# Mutating a minibinder against a Spirosoma LytTR-type domain protein

The target is an HTH LytTR-type domain-containing protein from Spirosoma.

Target sequence: MDTLLLPHFTTKRSVPVASIEYLEAMGNYTTVHLIGNKPMIVAITLKRFSERLPGFLRIHKGTLVNPDHIVAYKTRFTVTPYVQLSKDRQLAISRRQTKRLKPQLASFPWCTAKI

Starting binder sequence: NKRRYIRERRNPLGNIVVLYKDENGKYWAQMRLPGEPEESGDPMPIKDFLKLFLLSFDEEIREELKKVDLDDGEAVFDELMKAFEEQAEKERRQ

In silico complex, binder last:
Amino acid sequence: MDTLLLPHFTTKRSVPVASIEYLEAMGNYTTVHLIGNKPMIVAITLKRFSERLPGFLRIHKGTLVNPDHIVAYKTRFTVTPYVQLSKDRQLAISRRQTKRLKPQLASFPWCTAKI
Amino acid sequence: NKRRYIRERRNPLGNIVVLYKDENGKYWAQMRLPGEPEESGDPMPIKDFLKLFLLSFDEEIREELKKVDLDDGEAVFDELMKAFEEQAEKERRQ
């Protein structure tokens, strides 16, 4: 099982990659959103996370998503492209990223919803 | 706008949270990873720094932390550091 060792408060925590739903930047701090646990905040940039998590999708300059948690997406016939996560959460895909990501999103067999 | 160092808190693994005050009297906080300077966060206003971490605390710790006077940046820093230690202790017991 792939894990990351991340700083957490006054210690470090081994975090399963599968438990990471998505990552959200605020400056060069990153919020790591976890399935079933409180989020973690780390002083590691989203760029460095994308290098460590090459399978994750950069859907926005401030958002990196674990594709294992995407259940649907909509990129056609909308002014607001998005991915749908397993928790009934939608995350916007920036216009810049939409063109680049369309082939990747279409190639995932788990994605069934053409909305 | 220059920020002046006030104080810092170091954890057992060497991570540092630093408190600064700027020339307008506003307080800023930053998290730094000693030995890995490229993984240091930028300083941000201490109110924003507090808000960034709130959802990472258990509810009881979060509610106590919310009682601090947000206009007293040194008090905010001190209470936030206490909250970090309390949360780490609770997680270590699990």
């Amino acid at each position: 099982m792939d894990t990351l060792l991340l700083p957490h408060f006054t210690t470090k925590r081994s975090v399963p990659v599968a438990s990471i739903e998505y990552l959200e930047a605020m400056g060069n701090y990153t919020t790591v959103h976890l399935i079933g646990n409180k989020p973690m905040i780390v002083a590691i940039t989203l760029k460095r996370f994308s290098e460590r998590l090459p399978g994750f999708l950069r859907i926005h300059k401030g958002t990196l998503v674990n594709p294992d948690h995407i259940v649907a997406y909509k990129t056609r016939f909308t002014v607001t492209p998005y991915v749908q996560l397993s928790k009934d959460r939608q995350l916007a895909i920036s216009r810049r990223q939409t063109k680049r990501l369309k082939p990747q999103l279409a190639s995932f067999p788990w994605c069934t919803a053409k909305i | 706008n220059k920020r002046r160092y006030i104080r810092e808190r170091r954890n057992p693994l060497g991570n540092i949270v630093v408190l600064y005050k700027d020339e307008n009297g506003k307080y800023w906080a930053q998290m730094r990873l000693p030995g890995e300077p490229e993984e240091s966060g930028d300083p941000m206003p201490i109110k924003d720094f507090l808000k960034l971490f709130l959802l990472s605390f258990d509810e009881e710790i979060r509610e106590e932390l919310k009682k601090v006077d947000l206009d007293d940046g040194e008090a905010v820093f001190d209470e936030l550091m206490k909250a970090f230690e309390e949360q780490a202790e609770k997680e270590r017991r699990q």

Every structure and every effect on binding described here is computed, not measured.

## 1. Glu38Tyr and Glu91Arg

The Glu38Tyr, Glu91Arg mutant comes out far behind the starting design, the first template, in the prediction. In the template, binder loop residue Glu38 forms a salt bridge with target Arg48, and Glu91 in helix 3 hydrogen-bonds to target His8. The mutant cannot be placed reliably on the target. Removing acids near basic target residues may be the cause, but the two effects cannot be separated.

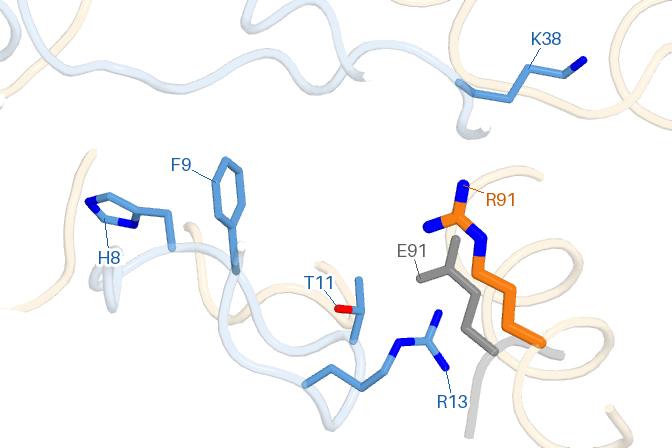
Glu91Arg, with the old side chain gray, the new one orange, and target His8, Phe9, Thr11, Arg13 and Lys38 blue. Only one of the repeated predictions is pictured each time, with dashes for its possible hydrogen bonds; the text follows the consensus of the predictions, so the two can differ.

## 2. Gly41Leu

Gly41Leu is strongly disfavored by the calculation. This binder loop glycine just grazes target Asn28, Tyr29 and Ala43, and leucine yields no dependable complex. A side chain may not fit here, or the loop may need glycine's backbone freedom.

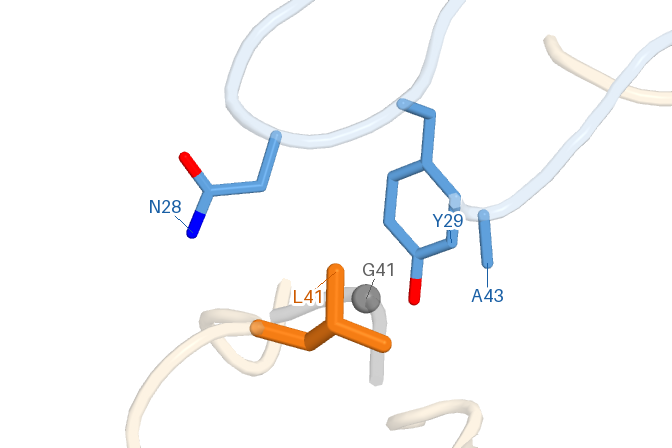
Gly41Leu beside target Asn28, Tyr29 and Ala43.

## 3. Asp42Gly and Leu52Val

With Asp42Gly and Leu52Val, predicted binding is greatly reduced. Binder loop residue Asp42 hydrogen-bonds through its backbone to target Asn28 and Tyr29, and through its side chain to Asn28. Binder Leu52, in helix 1, rests against target Met26, Tyr29 and Ile41. The mutant's placement is uncertain; a looser loop and a shorter hydrophobic side chain could each contribute.

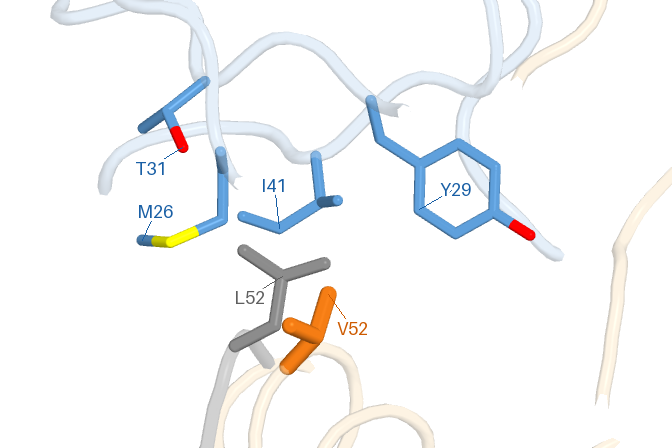
Leu52Val with target Met26, Tyr29, Thr31 and Ile41.

## 4. Gln30Arg and Glu39Asp

The Gln30Arg, Glu39Asp mutant is inferior by the score. Binder Gln30, in strand 3, only brushes target Tyr29, while loop residue Glu39 lies against target Ile44. Aspartate offers less carbon surface to an isoleucine, but without a trustworthy mutant complex this remains a guess.

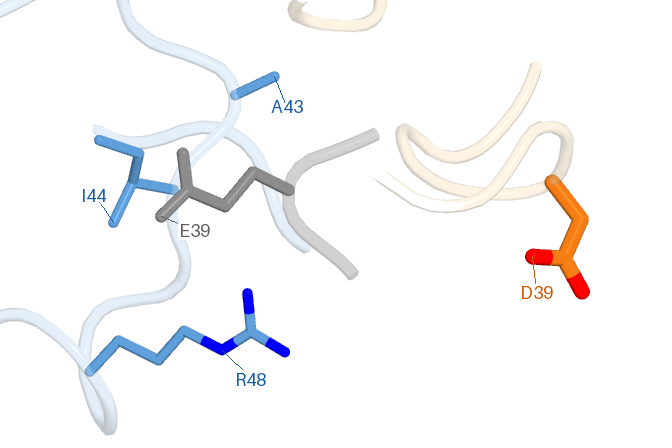
Glu39Asp overlaid on the template's pose, with target Ala43, Ile44 and Arg48.

## 5. Asp42Tyr

Asp42Tyr makes the design less likely to bind, by the model. Tyrosine keeps the backbone hydrogen bond to target Tyr29 but trades the bonds to target Asn28 for simple packing. Binder Asn11, Glu38 and Glu39 also lose their respective contacts with target Thr10, Arg48 and Ile44, suggesting that the ring displaces the loop.

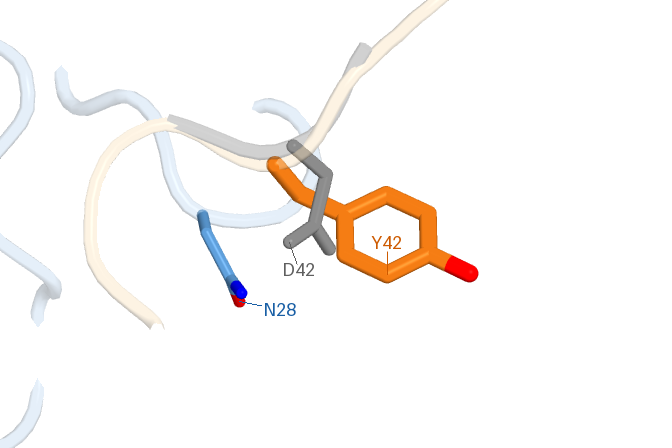
Asp42Tyr next to target Asn28.

## 6. Asp58Tyr

Asp58Tyr is far inferior by the score. Asp58, in the binder loop after helix 1, forms a salt bridge with target Lys38, which a neutral ring cannot reproduce. No convincing complex emerges, so either the lost charge or the added bulk may be responsible.

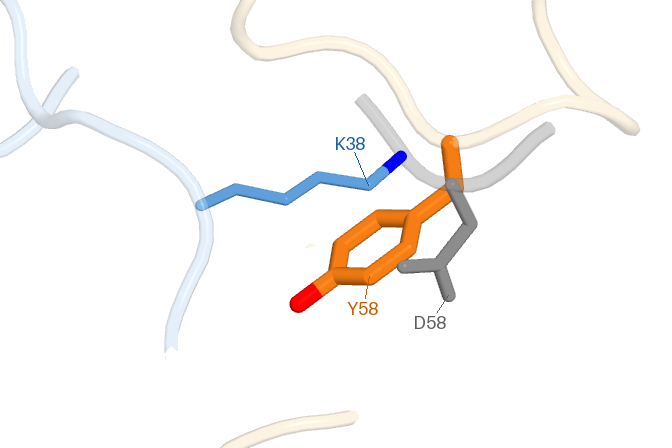
Asp58Tyr next to target Lys38.

## 7. Met31Lys and Phe53Ile

Met31Lys with Phe53Ile comes out behind in the prediction. Binder Met31, in strand 3, hydrogen-bonds through its backbone to target Tyr29, and Phe53 in helix 1 leans on target Ile41. The new contacts are uncertain. A charge in largely nonpolar surroundings and the loss of an aromatic face are both plausible costs.

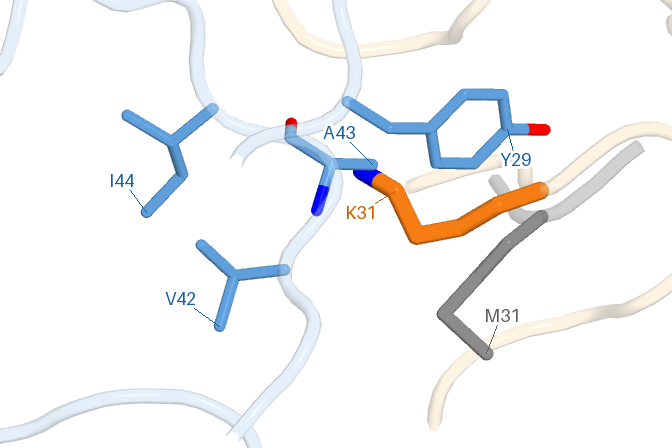
Met31Lys overlaid on the template's pose, with target Tyr29, Val42, Ala43 and Ile44.

## 8. Ser56Tyr and Phe57Thr

Ser56Tyr and Phe57Thr together sharply reduce predicted binding. Binder Ser56, at the end of helix 1, hydrogen-bonds to the backbone of target Pro39, and both it and loop residue Phe57 touch target Phe9. The mutant has no reliable placement. Tyrosine probably cannot reproduce serine's short-range bond, and threonine would cover less of the target ring.

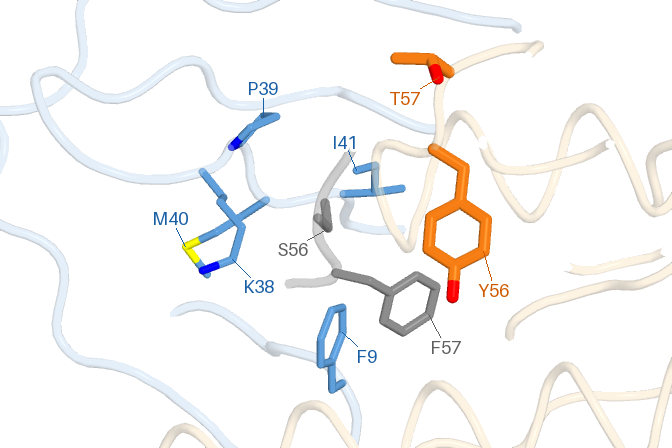
Ser56Tyr and Phe57Thr overlaid on the template's pose, with target Phe9, Lys38, Pro39, Met40 and Ile41.

## 9. Asp42Pro

Asp42Pro is heavily disfavored by the calculation. Proline lacks both a backbone NH and a polar side chain, and it restricts the loop's shape. It probably disrupts the hydrogen bonds to target Asn28 and Tyr29, although the complex is too uncertain to show this.

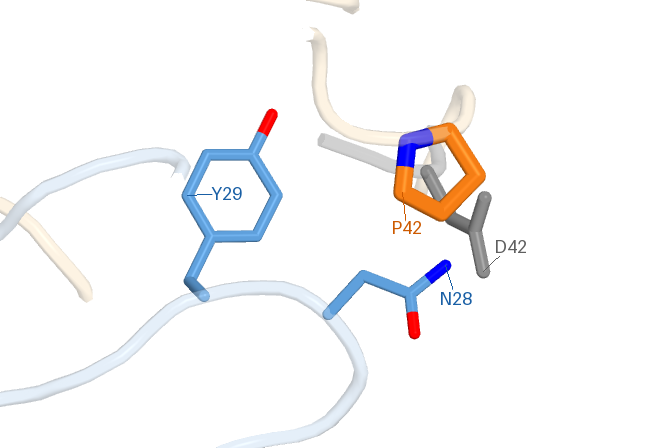
Asp42Pro with target Asn28 and Tyr29.

## 10. Ala29Leu and Leu52Ile

The Ala29Leu, Leu52Ile mutant is much less likely to bind, by the model. Binder Ala29, in strand 3, scarcely reaches target Tyr29, which binder Leu52 contacts along with target Met26 and Ile41. Added bulk at one position or altered branching at the other may spoil this fit, but there is no dependable structure to check.

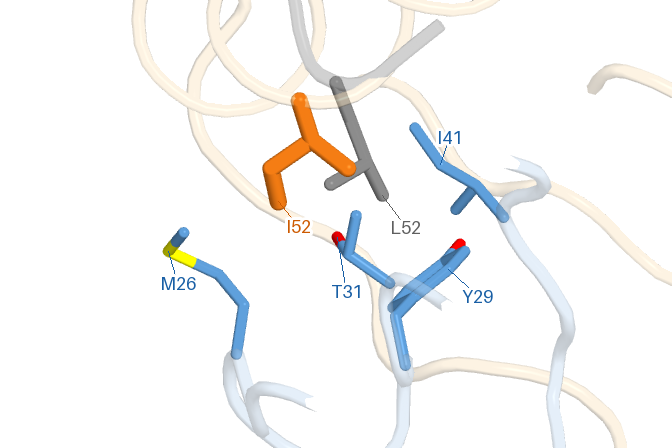
Leu52Ile among target Met26, Tyr29, Thr31 and Ile41.

## 11. Ser40Lys and Ala88Ile

The Ser40Lys, Ala88Ile mutant is superior by the score and becomes the template. In the binder loop, Lys40 keeps serine's backbone hydrogen bond to target Asn28. In helix 3, Ile88 sits against target Thr10, which alanine hardly reaches, and binder Gln87 joins that contact.

The added packing may explain the gain, though neither mutation is tested alone. Binder Asn11 and Leu13 lose contact with target Thr10 and Lys12, respectively. The salt bridge from binder Glu38 to target Arg48 also disappears, so it seems dispensable.

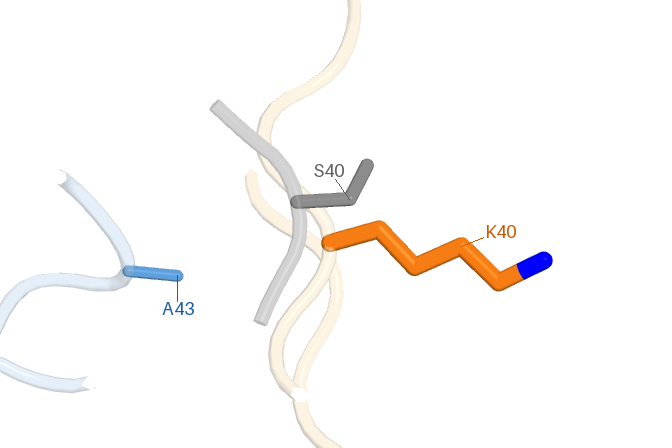
Ser40Lys near target Ala43.

## 12. Leu52Ala

Leu52Ala reduces predicted binding relative to the new template. Leucine here contacts target Tyr29 and Ile41, whereas alanine touches only target Met26. A methyl group is probably too small to cover this hydrophobic patch.

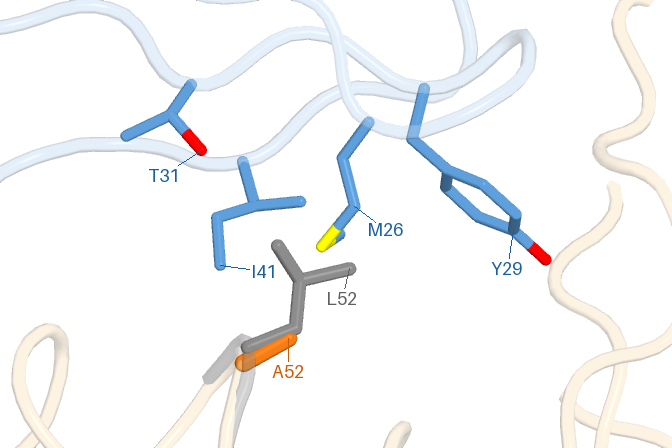
Leu52Ala with target Met26, Tyr29, Thr31 and Ile41.

## 13. Ser56Tyr and Phe84Met

Ser56Tyr with Phe84Met is disfavored by the calculation. Binder Tyr56 meets target His8 and Phe9 and bonds through its backbone to target Lys38, but serine's hydrogen bond to the target Pro39 backbone is gone. In helix 3, Met84 keeps phenylalanine's contact with target Phe9 and loses the one with Thr10. The new contacts apparently do not repay these losses.

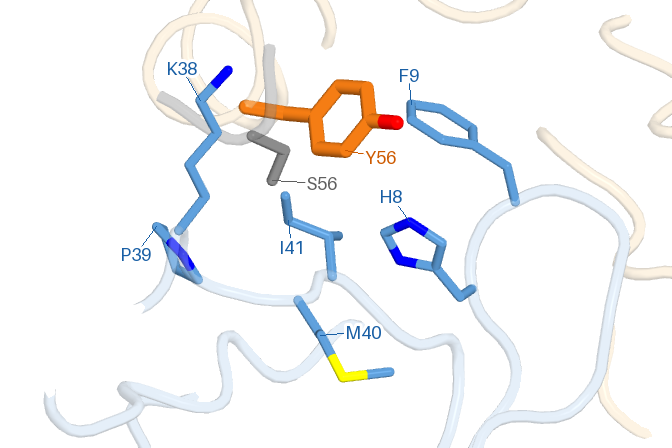
Ser56Tyr with target His8, Phe9, Lys38, Pro39, Met40 and Ile41.

## 14. Gly41Tyr and Phe57Trp

The Gly41Tyr, Phe57Trp mutant falls far behind in the prediction. In the template, binder Gly41 skims target Asn28, Tyr29 and Ala43, and binder Phe57 lightly touches target Lys38. The mutant's binding mode is unresolved. As with Gly41Leu, bulk at position 41 is a likely problem, though tryptophan may add to it.

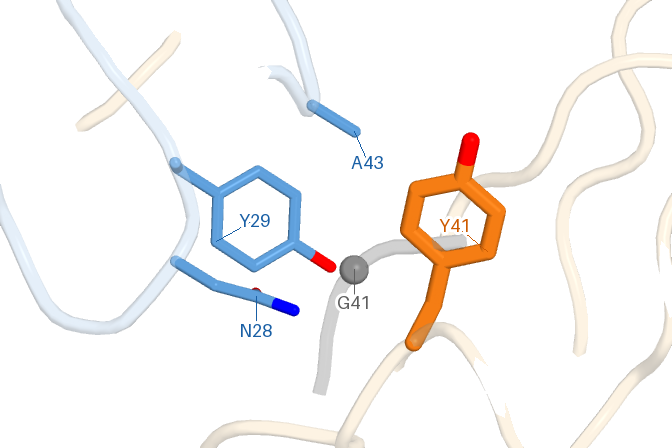
Gly41Tyr overlaid on the template's pose, with target Asn28, Tyr29 and Ala43.

## 15. Asp42His

Asp42His is inferior by the score. Histidine retains the backbone hydrogen bonds to target Asn28 and Tyr29 and still lies against Asn28, but loses the side-chain bond to it. A new salt bridge from binder Glu91 to target Lys38 does not compensate. Asp42Tyr loses the same side-chain bond, which suggests that it matters.

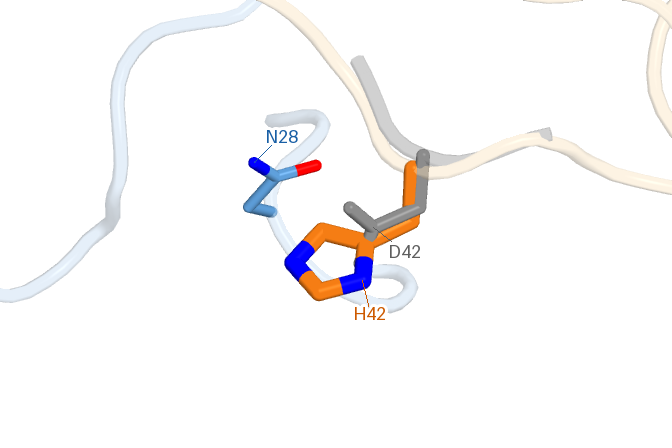
Asp42His beside target Asn28.

## 16. Met31Trp and Leu52Phe

Met31Trp and Leu52Phe make the design far less likely to bind, by the model. In the template, binder Met31 touches target Phe9 and Tyr29, and binder Leu52 touches target Tyr29 and Ile41. Two larger, rigid side chains may crowd target Tyr29, but no credible complex confirms this.

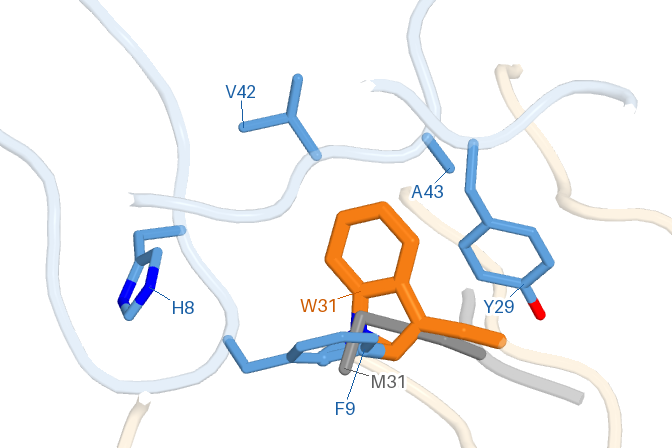
Met31Trp with target His8, Phe9, Tyr29, Val42 and Ala43.

## 17. Leu33Tyr

Leu33Tyr improves predicted binding and joins the template. This binder loop position keeps its contact with target Pro7 and now also reaches target Ala43, resting against it and hydrogen-bonding to its backbone. Tyrosine seems suited because its ring preserves nonpolar contact while its hydroxyl adds a polar anchor. The gain comes even though binder Gln87 and Ile88 lose contact with target Thr10.

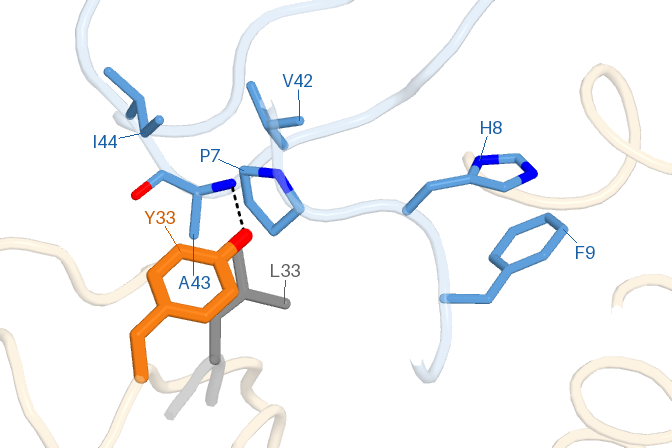
Leu33Tyr with target Pro7, His8, Phe9, Val42, Ala43 and Ile44.

## 18. Leu13Asp and Glu36Leu

Leu13Asp with Glu36Leu comes out ahead in the prediction, and both loop mutations are kept. Binder Leu13 touches target Thr11, whereas Asp13 hydrogen-bonds through its backbone to target Lys12, including main chain to main chain. Binder Asn15 gains a similar backbone pairing with target Phe9, and binder Met31 gains packing against target Tyr29 and Ile41.

Position 36 has no persistent target contact before or after. Backbone pairing is therefore the likelier explanation, although the mutations are not tested separately.

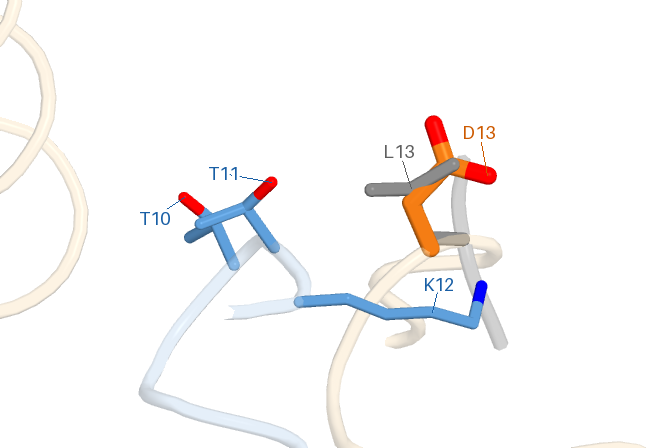
Leu13Asp with target Thr10, Thr11 and Lys12.

## The final design and what the target wants

Mutant 18 is the best design overall and is far superior to the start by the score, with a confidently predicted interface. It carries Leu13Asp, Leu33Tyr, Glu36Leu, Ser40Lys and Ala88Ile.

Final binder sequence: NKRRYIRERRNPDGNIVVLYKDENGKYWAQMRYPGLPEEKGDPMPIKDFLKLFLLSFDEEIREELKKVDLDDGEAVFDELMKAFEEQIEKERRQ

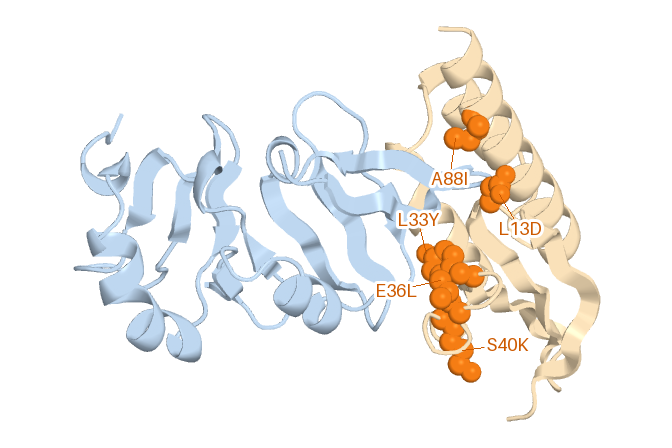
The final complex, with the target pale blue, the binder pale orange and side chains that differ from the start as orange spheres.

The predictions favor hydrophobic cover for target Phe9, Tyr29 and Ile41. Binder Phe53, Phe57, Phe84 and Ile88 gather around Phe9; binder Met31, Met44, Phe49 and Leu52 meet Tyr29; and binder Met31, Leu52 and Phe53 cover Ile41.

Around this core, they favor well-placed polar groups: Asp42 for target Asn28, Tyr33 for the target Ala43 backbone, Asp58 for target Lys38, and probably the small Ser56 for the target Pro39 backbone. Binder positions 13 and 15 pair with the target's main chain. Binder Glu39 and Glu91 end up in salt bridges with target Arg48 and Arg13, though their individual value is untested.

The predictions disfavor bulk at binder Gly41, replacing Asp42, tyrosine at 58 and shortening Leu52. Other substitutions at 52, lysine or tryptophan at 31, and tyrosine at 56 also look best avoided, although that evidence comes only from double mutants.